User: The target is an endonuclease from the Bacteroidota/Chlorobiota group: MPYYVYITTNSSKTTLYVGITNDIPSRILEHGLNAGNPETFAGKYHCFNLLYYEEFQYVNDAIAREKEIKKWRRDKKEQLINSVNPEWRFLNKELGLYPFGDYADERNIKSRR

The starting minibinder is: MSEKEKDEEVARLGEAIAKNPDSTPEELYELAKKVYERLEKLRSRGFKKPSGDRVLEMALERLKEILSKPPEESTEEEIRRLLFIVYLLINQ

Folding the sequences together gives this model.
């Protein structure tokens, strides 16, 4: 069972969240359901849009990587994202999910894309 | 319920959510009620997402919370976001 370290952001790309999961689509939906909940960072800051992920075979490697990335200053996190996703495209669509986190999410349903 | 019947109910639910972009706040709240009732019925009859059963329960709780309050205590954006997430969940 693979493990993932991932980075999500809000719609305006001002806040970054680093997390770990074995199921990225379900984890992003959980973040969305926690929208506005101060008990979770991703819910509080609406970090539902996927920018980056890395796959690991072993959970301890993923944990160590997550802790490492969490300690980085923003510019180093941006360098990592830029190395594989320089346009900062939201990868949600590739997972069957549309970007969401504000009123624009309604329009994504309407587009049927 | 058969798998075919579940697939048909899921499709009808998704279509109902997708058709509602221009609703009034009152219509949006009534849609949320309909979605909750149908989703709960699907769940009670064995609708499951193997990797998303926890997320399904969270979605039902969020819908129940909204419906436990007067319609004006929830924002249109909050309800639309929740319905959009349900739409994504049932189509995984």
């Amino acid at each position: 069972m693979p493990y993932y370290v991932y980075i999500t952001t809000n719609s305006s790309k001002t806040t970054l969240y680093v997390g770990i999961t074995n199921d990225i689509p379900s984890r992003i939906l959980e973040h969305g359901l926690n929208a506005g909940n101060p008990e979770t960072f991703a819910g509080k800051y609406h970090c539902f849009n996927l920018l980056y992920y890395e796959e690991f075979q072993y959970v301890n490697d993923a944990i160590a990587r997550e802790k490492e990335i969490k300690k980085w200053r923003r510019d180093k996190k941006e360098q990592l994202i830029n190395s594989v996703n320089p346009e900062w495209r939201f990868l949600n669509k590739e997972l069957g999910l549309y970007p969401f986190g504000d009123y624009a999410d309604e329009r994504n349903i309407k587009s049927r894309r | 319920m058969s798998e075919k019947e579940k697939d048909e109910e899921v499709a009808r639910l998704g279509e109902a959510i997708a058709k509602n972009p221009d609703s009034t706040p009152e219509e949006l709240y009534e849609l949320a009620k309909k979605v909750y009732e149908r989703l709960e019925k699907l769940r009670s009859r064995g609708f499951k997402k193997p990797s998303g059963d926890r997320v399904l329960e969270m979605a039902l709780e969020r819908l129940k919370e909204i419906l436990s309050k007067p319609p004006e205590e929830s924002t249109e954006e909050e309800i639309r976001r929740l319905l959009f997430i349900v739409y994504l969940l049932i189509n995984q």

All structures and changes in binding here are computed, not measured.

If we swap the binder's Val55 to His, do we lose affinity?

Reply: Yes, predicted affinity falls. Val55, on helix 3, rests against target Ser26, Leu29 and Glu30, while the His variant has no reliable pose. A larger, polar ring probably fits poorly there. The starting design remains our template.

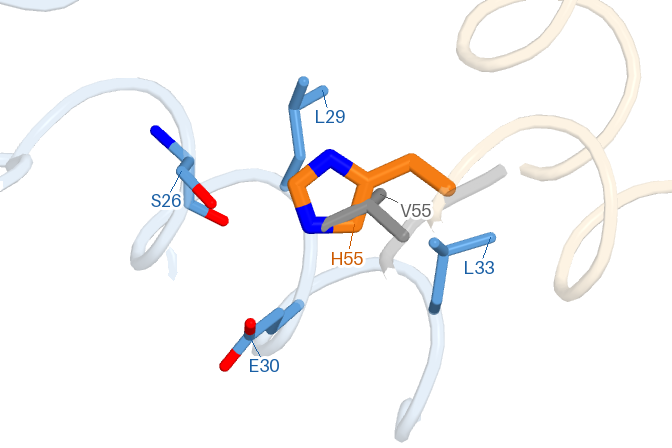
Val55 to His, with the old side chain in gray, the new one in orange, and target Ser26, Leu29, Glu30 and Leu33 in blue. Only one of the repeated predictions is pictured each time, with dashes for its possible hydrogen bonds; only those that persist from model to model count as bonds in the text.

User: Is the Phe84 to Ile variant predicted to bind the target more strongly?

Reply: Yes, it is predicted to bind far more strongly. On helix 4, Phe84 lies against target Tyr98 and Phe100, whereas Ile meets Pro99 and Phe100. The binder shifts, and its Ser51 gives up hydrogen bonds to target Asp23 and Ser26. A compact, branched hydrophobe may sit better against this target loop than a broad ring. This variant becomes the template.

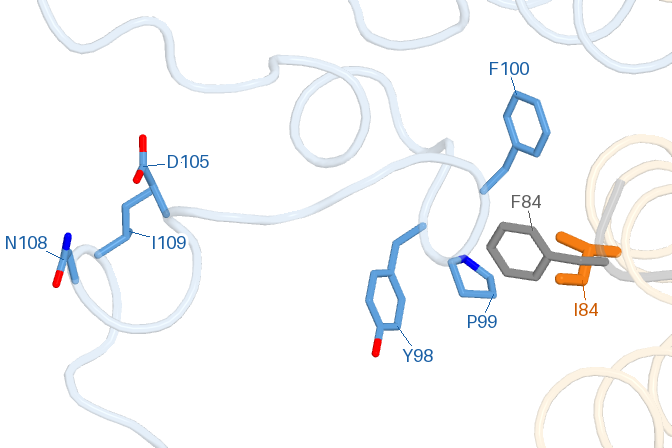
Phe84 to Ile, with target residues including Tyr98, Pro99 and Phe100.

User: Should Arg62 to His go into the affinity-maturation round?

Reply: No; it is predicted to undermine binding severely. Arg62 reaches from helix 3 to hydrogen-bond with the backbone of target Leu33. His only grazes that residue, and the binder takes a different pose. The shorter side chain probably cannot reach the same backbone site.

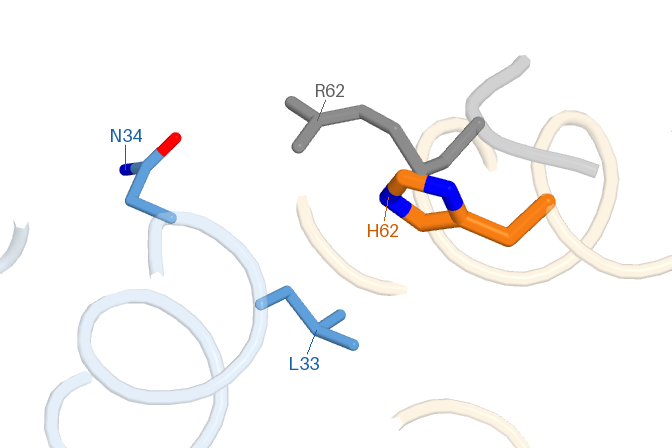
Arg62 to His, beside target Leu33 and Asn34.

User: Would Arg54 to Pro hurt how this binder sticks to the target?

Reply: Yes, it's predicted to hurt badly. Arg54 forms a salt bridge with target Glu30, and the Pro variant cannot be placed with confidence. Proline removes the positive charge and may also distort helix 3, since it lacks a backbone amide hydrogen.

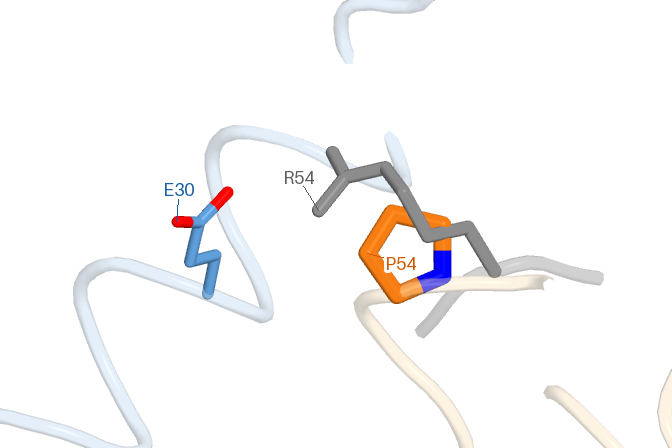
Arg54 to Pro, beside target Glu30.

User: Describe how the variant with Ala59 to Met and Leu88 to Met binds compared with the template.

Reply: It is expected to bind much more weakly. In the template, Ala59 on helix 3 touches target Leu33, and Leu88 on helix 4 contacts target Leu29 and Leu97. The variant has no dependable pose. Longer side chains may crowd these hydrophobic contacts, but neither swap can be blamed alone.

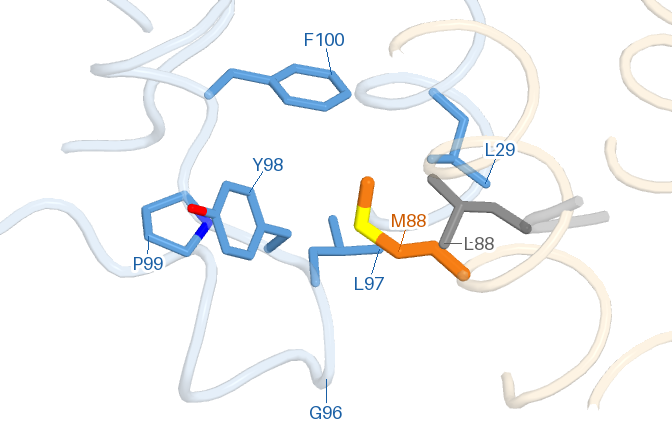
Leu88 to Met, with target Leu29 and the loop from Gly96 to Phe100.

User: Would you expect Lys19 to Arg, together with Ile85 to Met, to help this binder engage the target?

Reply: No, the pair is predicted to hinder engagement greatly. Lys19 on helix 1 leans on target Pro99, while Ile85 on helix 4 nestles among target Leu29, Gly32, Leu33 and Phe100. The variant's placement is uncertain. Losing the branched shape of Ile85 is a plausible cause, though the two effects are not separated.

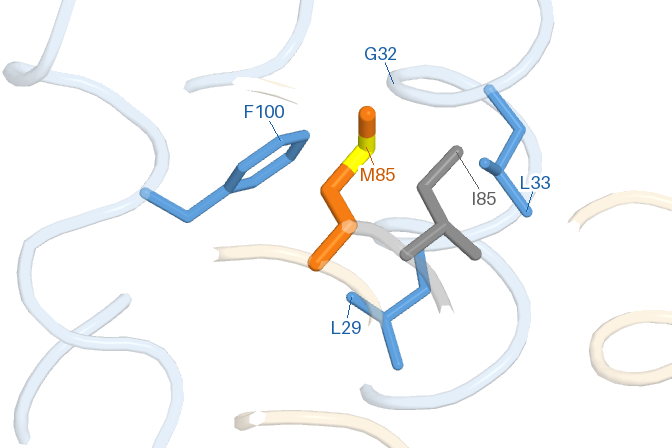
Ile85 to Met, among target Leu29, Gly32, Leu33 and Phe100.

User: If we swap Arg62 to Ala, do we lose affinity?

Reply: Yes, computed affinity drops. The hydrogen bond to the target's Leu33 backbone disappears, Ala makes no lasting contact, and the pose shifts. Alanine suits helices well, so the cost probably reflects the missing reach and hydrogen-bond donors of arginine.

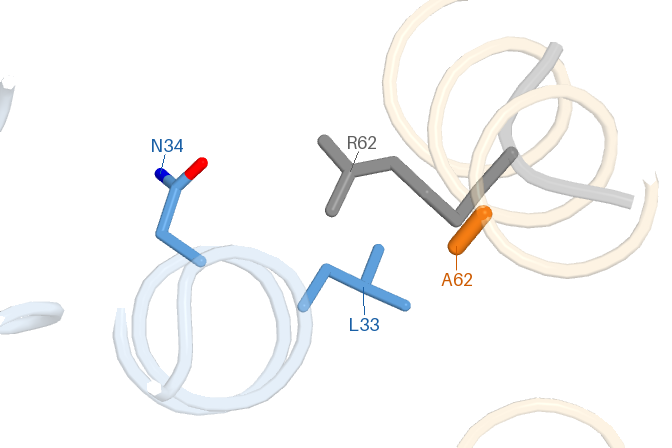
Arg62 to Ala, near target Leu33 and Asn34.

User: Is the variant with Gly52 to Asn and Ala59 to Met predicted to bind more strongly?

Reply: No, its modelled binding is weaker. Gly52 on helix 3 only brushes target Ser26, whereas Asn hydrogen-bonds to it, and Met59 keeps alanine's contact with target Leu33. Binder Lys49 gains a salt bridge to target Asp23, which binder Ser51 now touches too. However, Val55 loses target Glu30 and Leu89 loses target Leu29. The added polar contacts apparently do not offset the altered packing, and each swap's share is unclear.

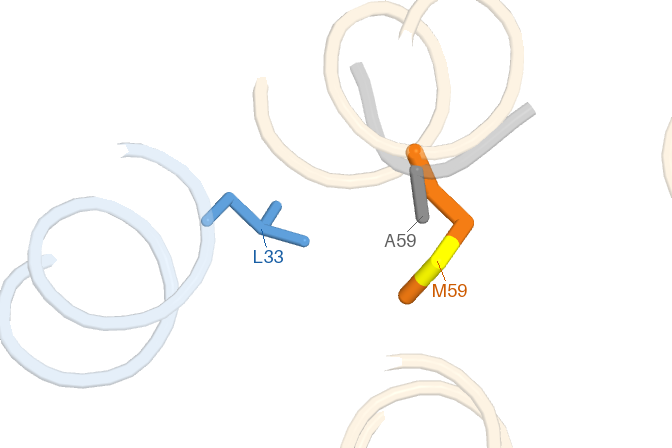
Ala59 to Met, beside target Leu33.

User: Should Arg81 to Val go into the affinity-maturation round?

Reply: No; predicted binding falls sharply. Arg81 on helix 4 lies against target Gly32, Ala35 and Phe100, and Val keeps only Gly32 and Phe100. The binder shifts: its Glu77 gains a hydrogen bond to target His46, but Val55 leaves target Glu30, and Leu88 and Leu89 both leave target Leu29. The long arginine may help seat the whole interface.

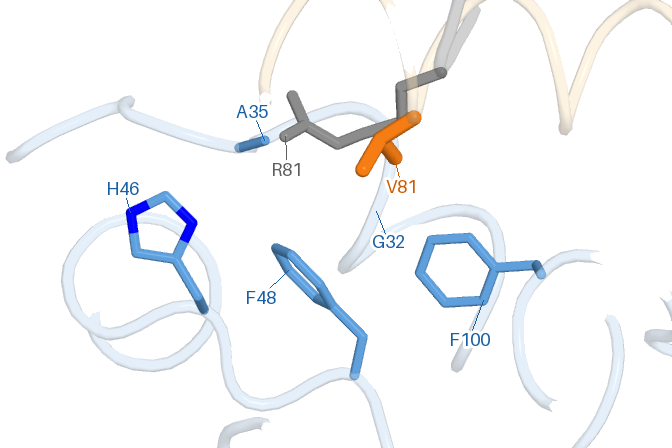
Arg81 to Val, with target Gly32, Ala35, His46, Phe48 and Phe100.

User: Would Leu88 to Tyr hurt how this binder sticks to the target?

Reply: Yes, it's predicted to hurt a great deal. Leu88 spans target Leu29 and Leu97, linking a helix and a loop. Tyr instead meets target Gly96 and Leu97, on the loop alone. Its bulky ring and polar tip probably suit the space between the leucines poorly.

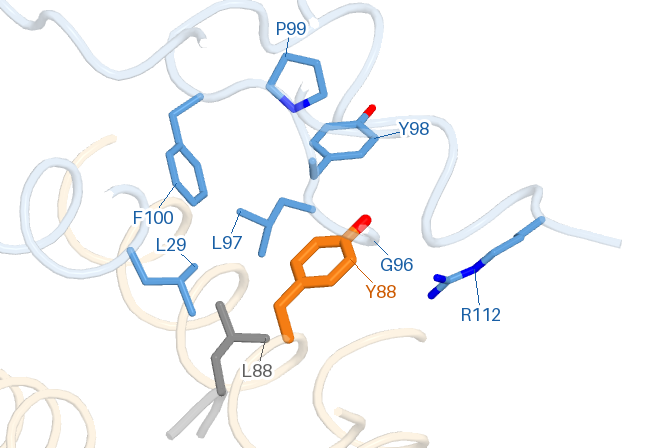
Leu88 to Tyr, with target residues including Leu29, Gly96 and Leu97.

User: Describe how the Met58 to Tyr variant binds compared with the template.

Reply: It binds far more weakly in the prediction. Met58 on helix 3 lies across target Glu30 and Leu33, and no convincing pose emerges with Tyr. A flexible chain can probably follow the surface of the target helix where a rigid ring cannot.

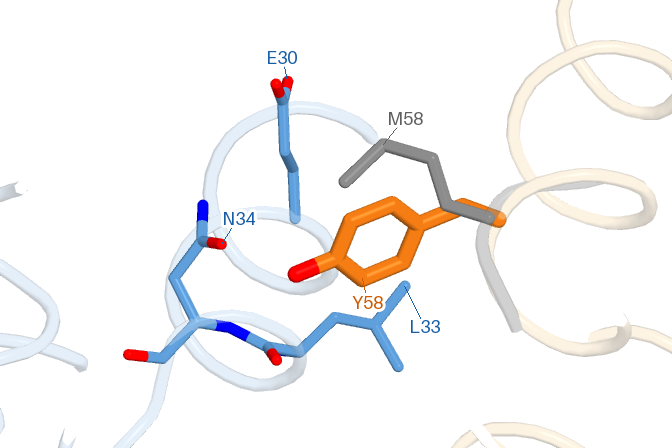
Met58 to Tyr, laid onto the template's pose, with target Glu30, Leu33 and Asn34.

User: Would you expect Met58 to Ile plus Leu88 to Ser to help this binder engage the target?

Reply: No, engagement is expected to suffer heavily. Met58 normally contacts target Glu30 and Leu33, and Leu88 contacts target Leu29 and Leu97, but this variant has no trustworthy pose. Ile has less reach than Met, and Ser is small and polar, so either could cost hydrophobic packing.

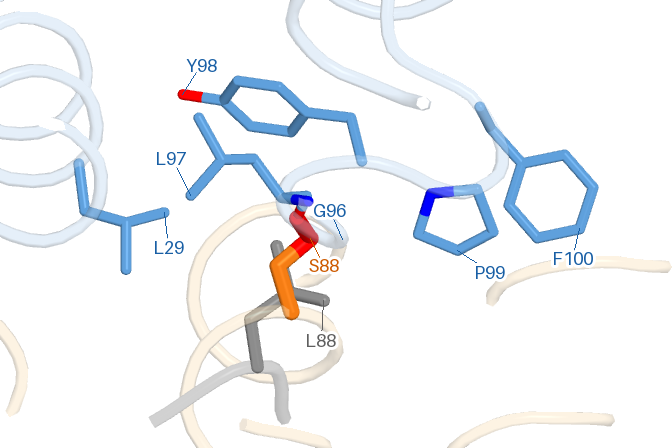
Leu88 to Ser, with target Leu29 and the loop from Gly96 to Phe100.

User: If we swap Ser51 to Ala, do we lose affinity?

Reply: No, predicted affinity stays about the same. In this template, Ser51 on helix 3 has no consistent contact with the target, and neither does Ala, so the hydroxyl seems to contribute little in this pose. The template keeps Ser.

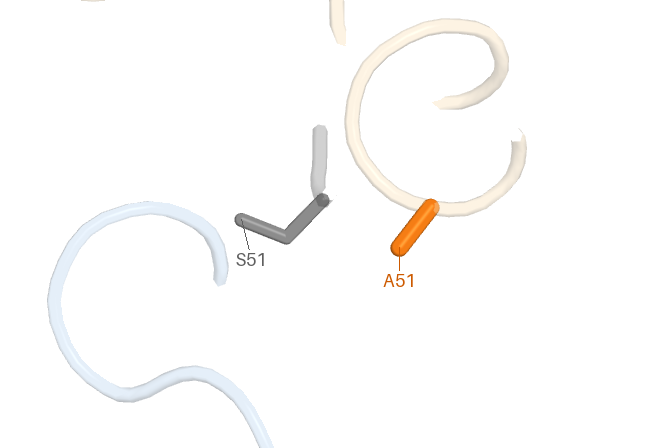
Ser51 to Ala, with the old binder laid onto the new pose and no target residue close enough to draw.

User: Is the variant with Arg54 to Lys and Met58 to Tyr predicted to bind more strongly?

Reply: No, it is predicted to bind much more weakly. Without a reliable pose, it is unclear whether the salt bridge to target Glu30 or the packing against target Glu30 and Leu33 survives. Met58 to Tyr is very costly alone, so this says little about whether Lys can replace Arg54.

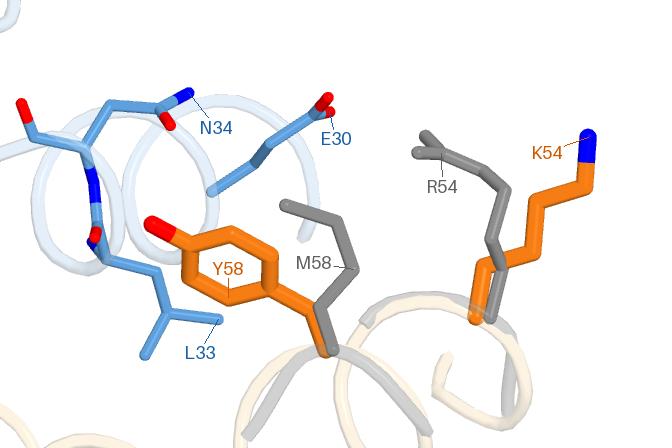
Arg54 to Lys and Met58 to Tyr, laid onto the template's pose, with target Glu30, Leu33 and Asn34.

User: Should Gly52 to Leu go into the affinity-maturation round?

Reply: Yes; it is predicted to boost binding. Like Gly, Leu only skims target Ser26, so its own contacts do not explain the gain. Nearby, binder Lys49 gains a salt bridge to target Asp23, and binder Ser51 touches and hydrogen-bonds to the same residue. Val55 loses target Glu30, and Leu88 and Leu89 lose target Leu29. Replacing flexible glycine with helix-favoring leucine may steady the start of helix 3. This variant becomes the template.

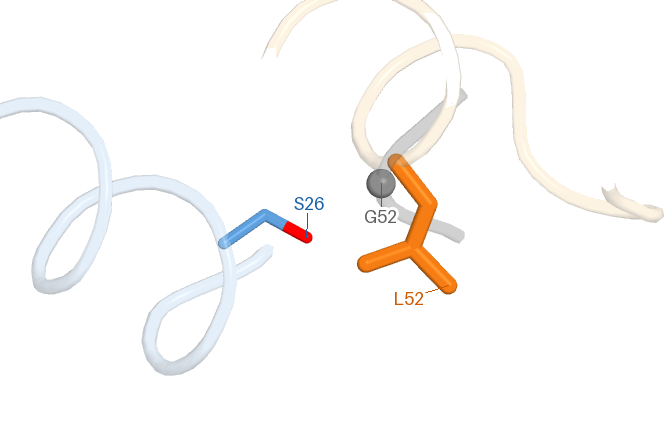
Gly52 to Leu, beside target Ser26.

User: Would Arg62 to Gly hurt how this binder sticks to the target?

Reply: Yes, it's predicted to hurt. Arg62 touches target Leu33 only lightly in this template's model, and Gly holds no stable contact. As the pose shifts, Leu88 picks up target Leu29 and Phe100, while Arg81 loses target Phe48. Arginine may help position the binder, and glycine may also loosen the helix.

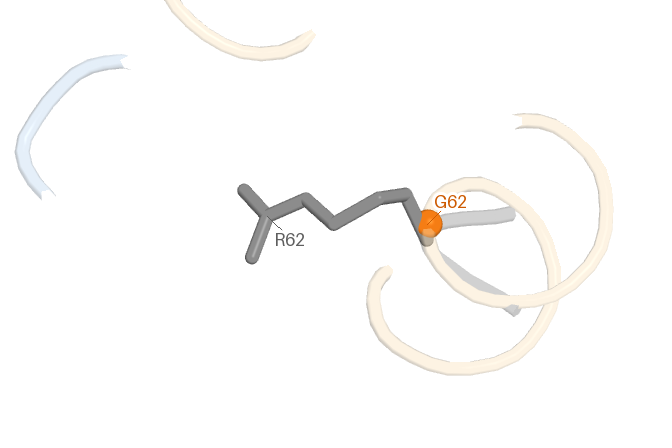
Arg62 to Gly, with the old binder laid onto the new pose and no target residue near enough to show.

User: Describe how the variant with Arg62 to Met and Ile84 to Trp binds compared with the template.

Reply: Its computed binding is far weaker. Met62 settles against target Leu33, which Arg only grazes, and Trp84 adds target Tyr103 to isoleucine's partners, Pro99 and Phe100. The binder also moves: Leu88 gains target Leu29, but Ile85 loses it, and Arg81 loses target Phe48 and Phe100. The large ring may displace helix 4, though losing Arg62 could matter too.

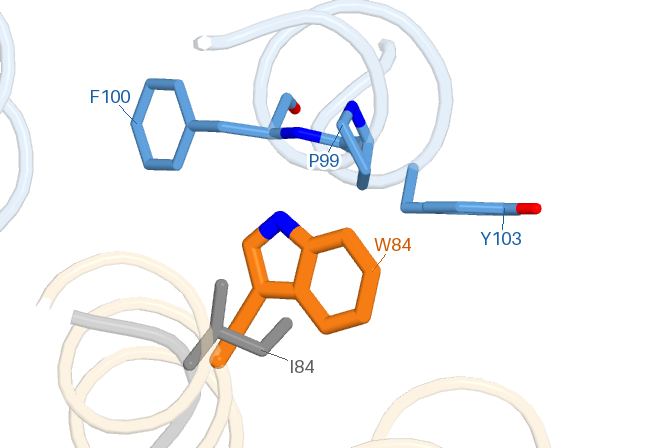
Ile84 to Trp, with target Pro99, Phe100 and Tyr103.

User: Would you expect Lys19 to Thr with Leu82 to Val to help this binder engage the target?

Reply: Yes, the pair is expected to help. Lys19 has no persistent contact in this template, while Thr just reaches target Pro99. On helix 4, Val82 sits against target Leu33, which Leu82 only brushes. Arg81 also gains a hydrogen bond to the target's Gly32 backbone. Smaller side chains may allow a closer fit, but neither swap can take the credit alone. Both enter the template.

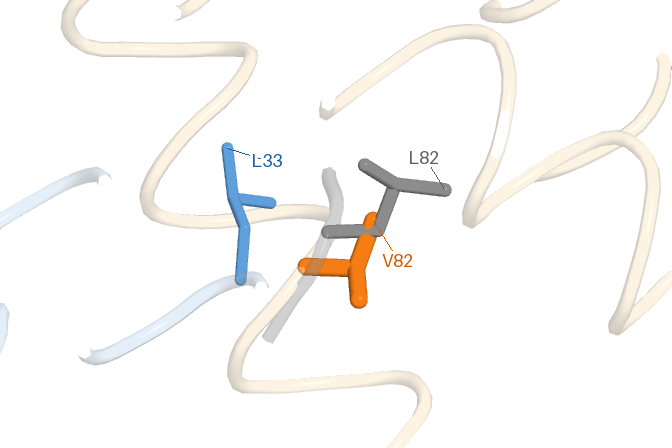
Leu82 to Val, beside target Leu33.

User: If we swap Arg54 to Ile, do we lose affinity?

Reply: Yes, predicted affinity falls. Arg54 lies against target Glu30 and forms a salt bridge with it, despite the like charge of target Arg27 nearby. Ile hardly reaches Glu30. Binder Tyr87 gains contact with target Pro99, but that apparently does not replace the charge pair.

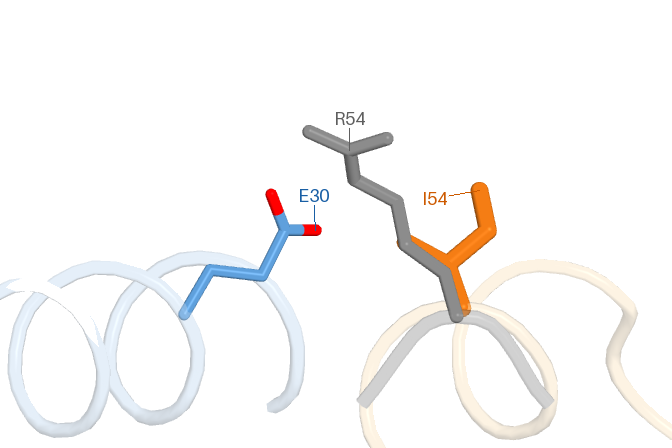
Arg54 to Ile, beside target Glu30.

User: Which design ranks best overall?

Reply: The template carrying Lys19 to Thr, Gly52 to Leu, Leu82 to Val and Phe84 to Ile. It is predicted to bind far better than the starting design, with a confidently modelled interface.

Its sequence is: MSEKEKDEEVARLGEAIATNPDSTPEELYELAKKVYERLEKLRSRGFKKPSLDRVLEMALERLKEILSKPPEESTEEEIRRVLIIVYLLINQ

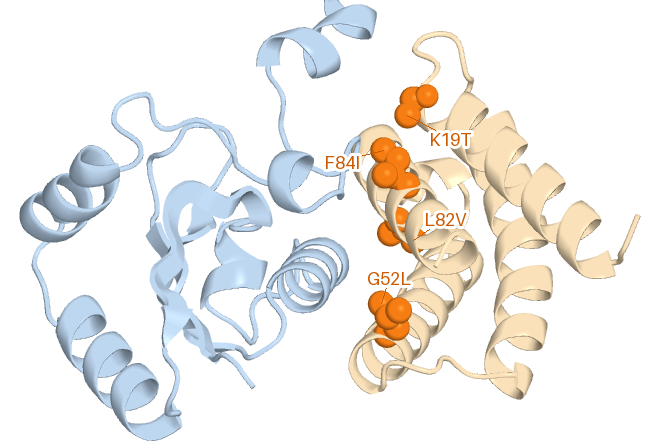
The whole final complex, with the target in pale blue, the binder in pale orange and the side chains that differ from the start as orange spheres.

User: What does this target want from a binder?

Reply: The predictions favor aliphatic side chains against target Leu29, Leu33 and the loop from Leu97 to Phe100. Binder helix 3 supplies compact Val55, flexible Met58 and small Ala59, while helix 4 supplies branched Val82, Ile84, Ile85 and Leu88. The support for Val82 comes only in combination with Thr19.

Around that core, they favor long arginines on the binder: Arg54 pairing with target Glu30, Arg62 reaching the target's Leu33 backbone, and Arg81 bonding to the target's Gly32 backbone while lying against Phe48 and Phe100. They also favor Leu52, beside the Lys49 and Ser51 contacts with target Asp23.

They argue against aromatic rings at binder positions 55, 58, 84 and 88, against proline at 54, and against trading those arginines for shorter, uncharged residues. An added contact is not enough on its own, since several variants gain one and still rank lower.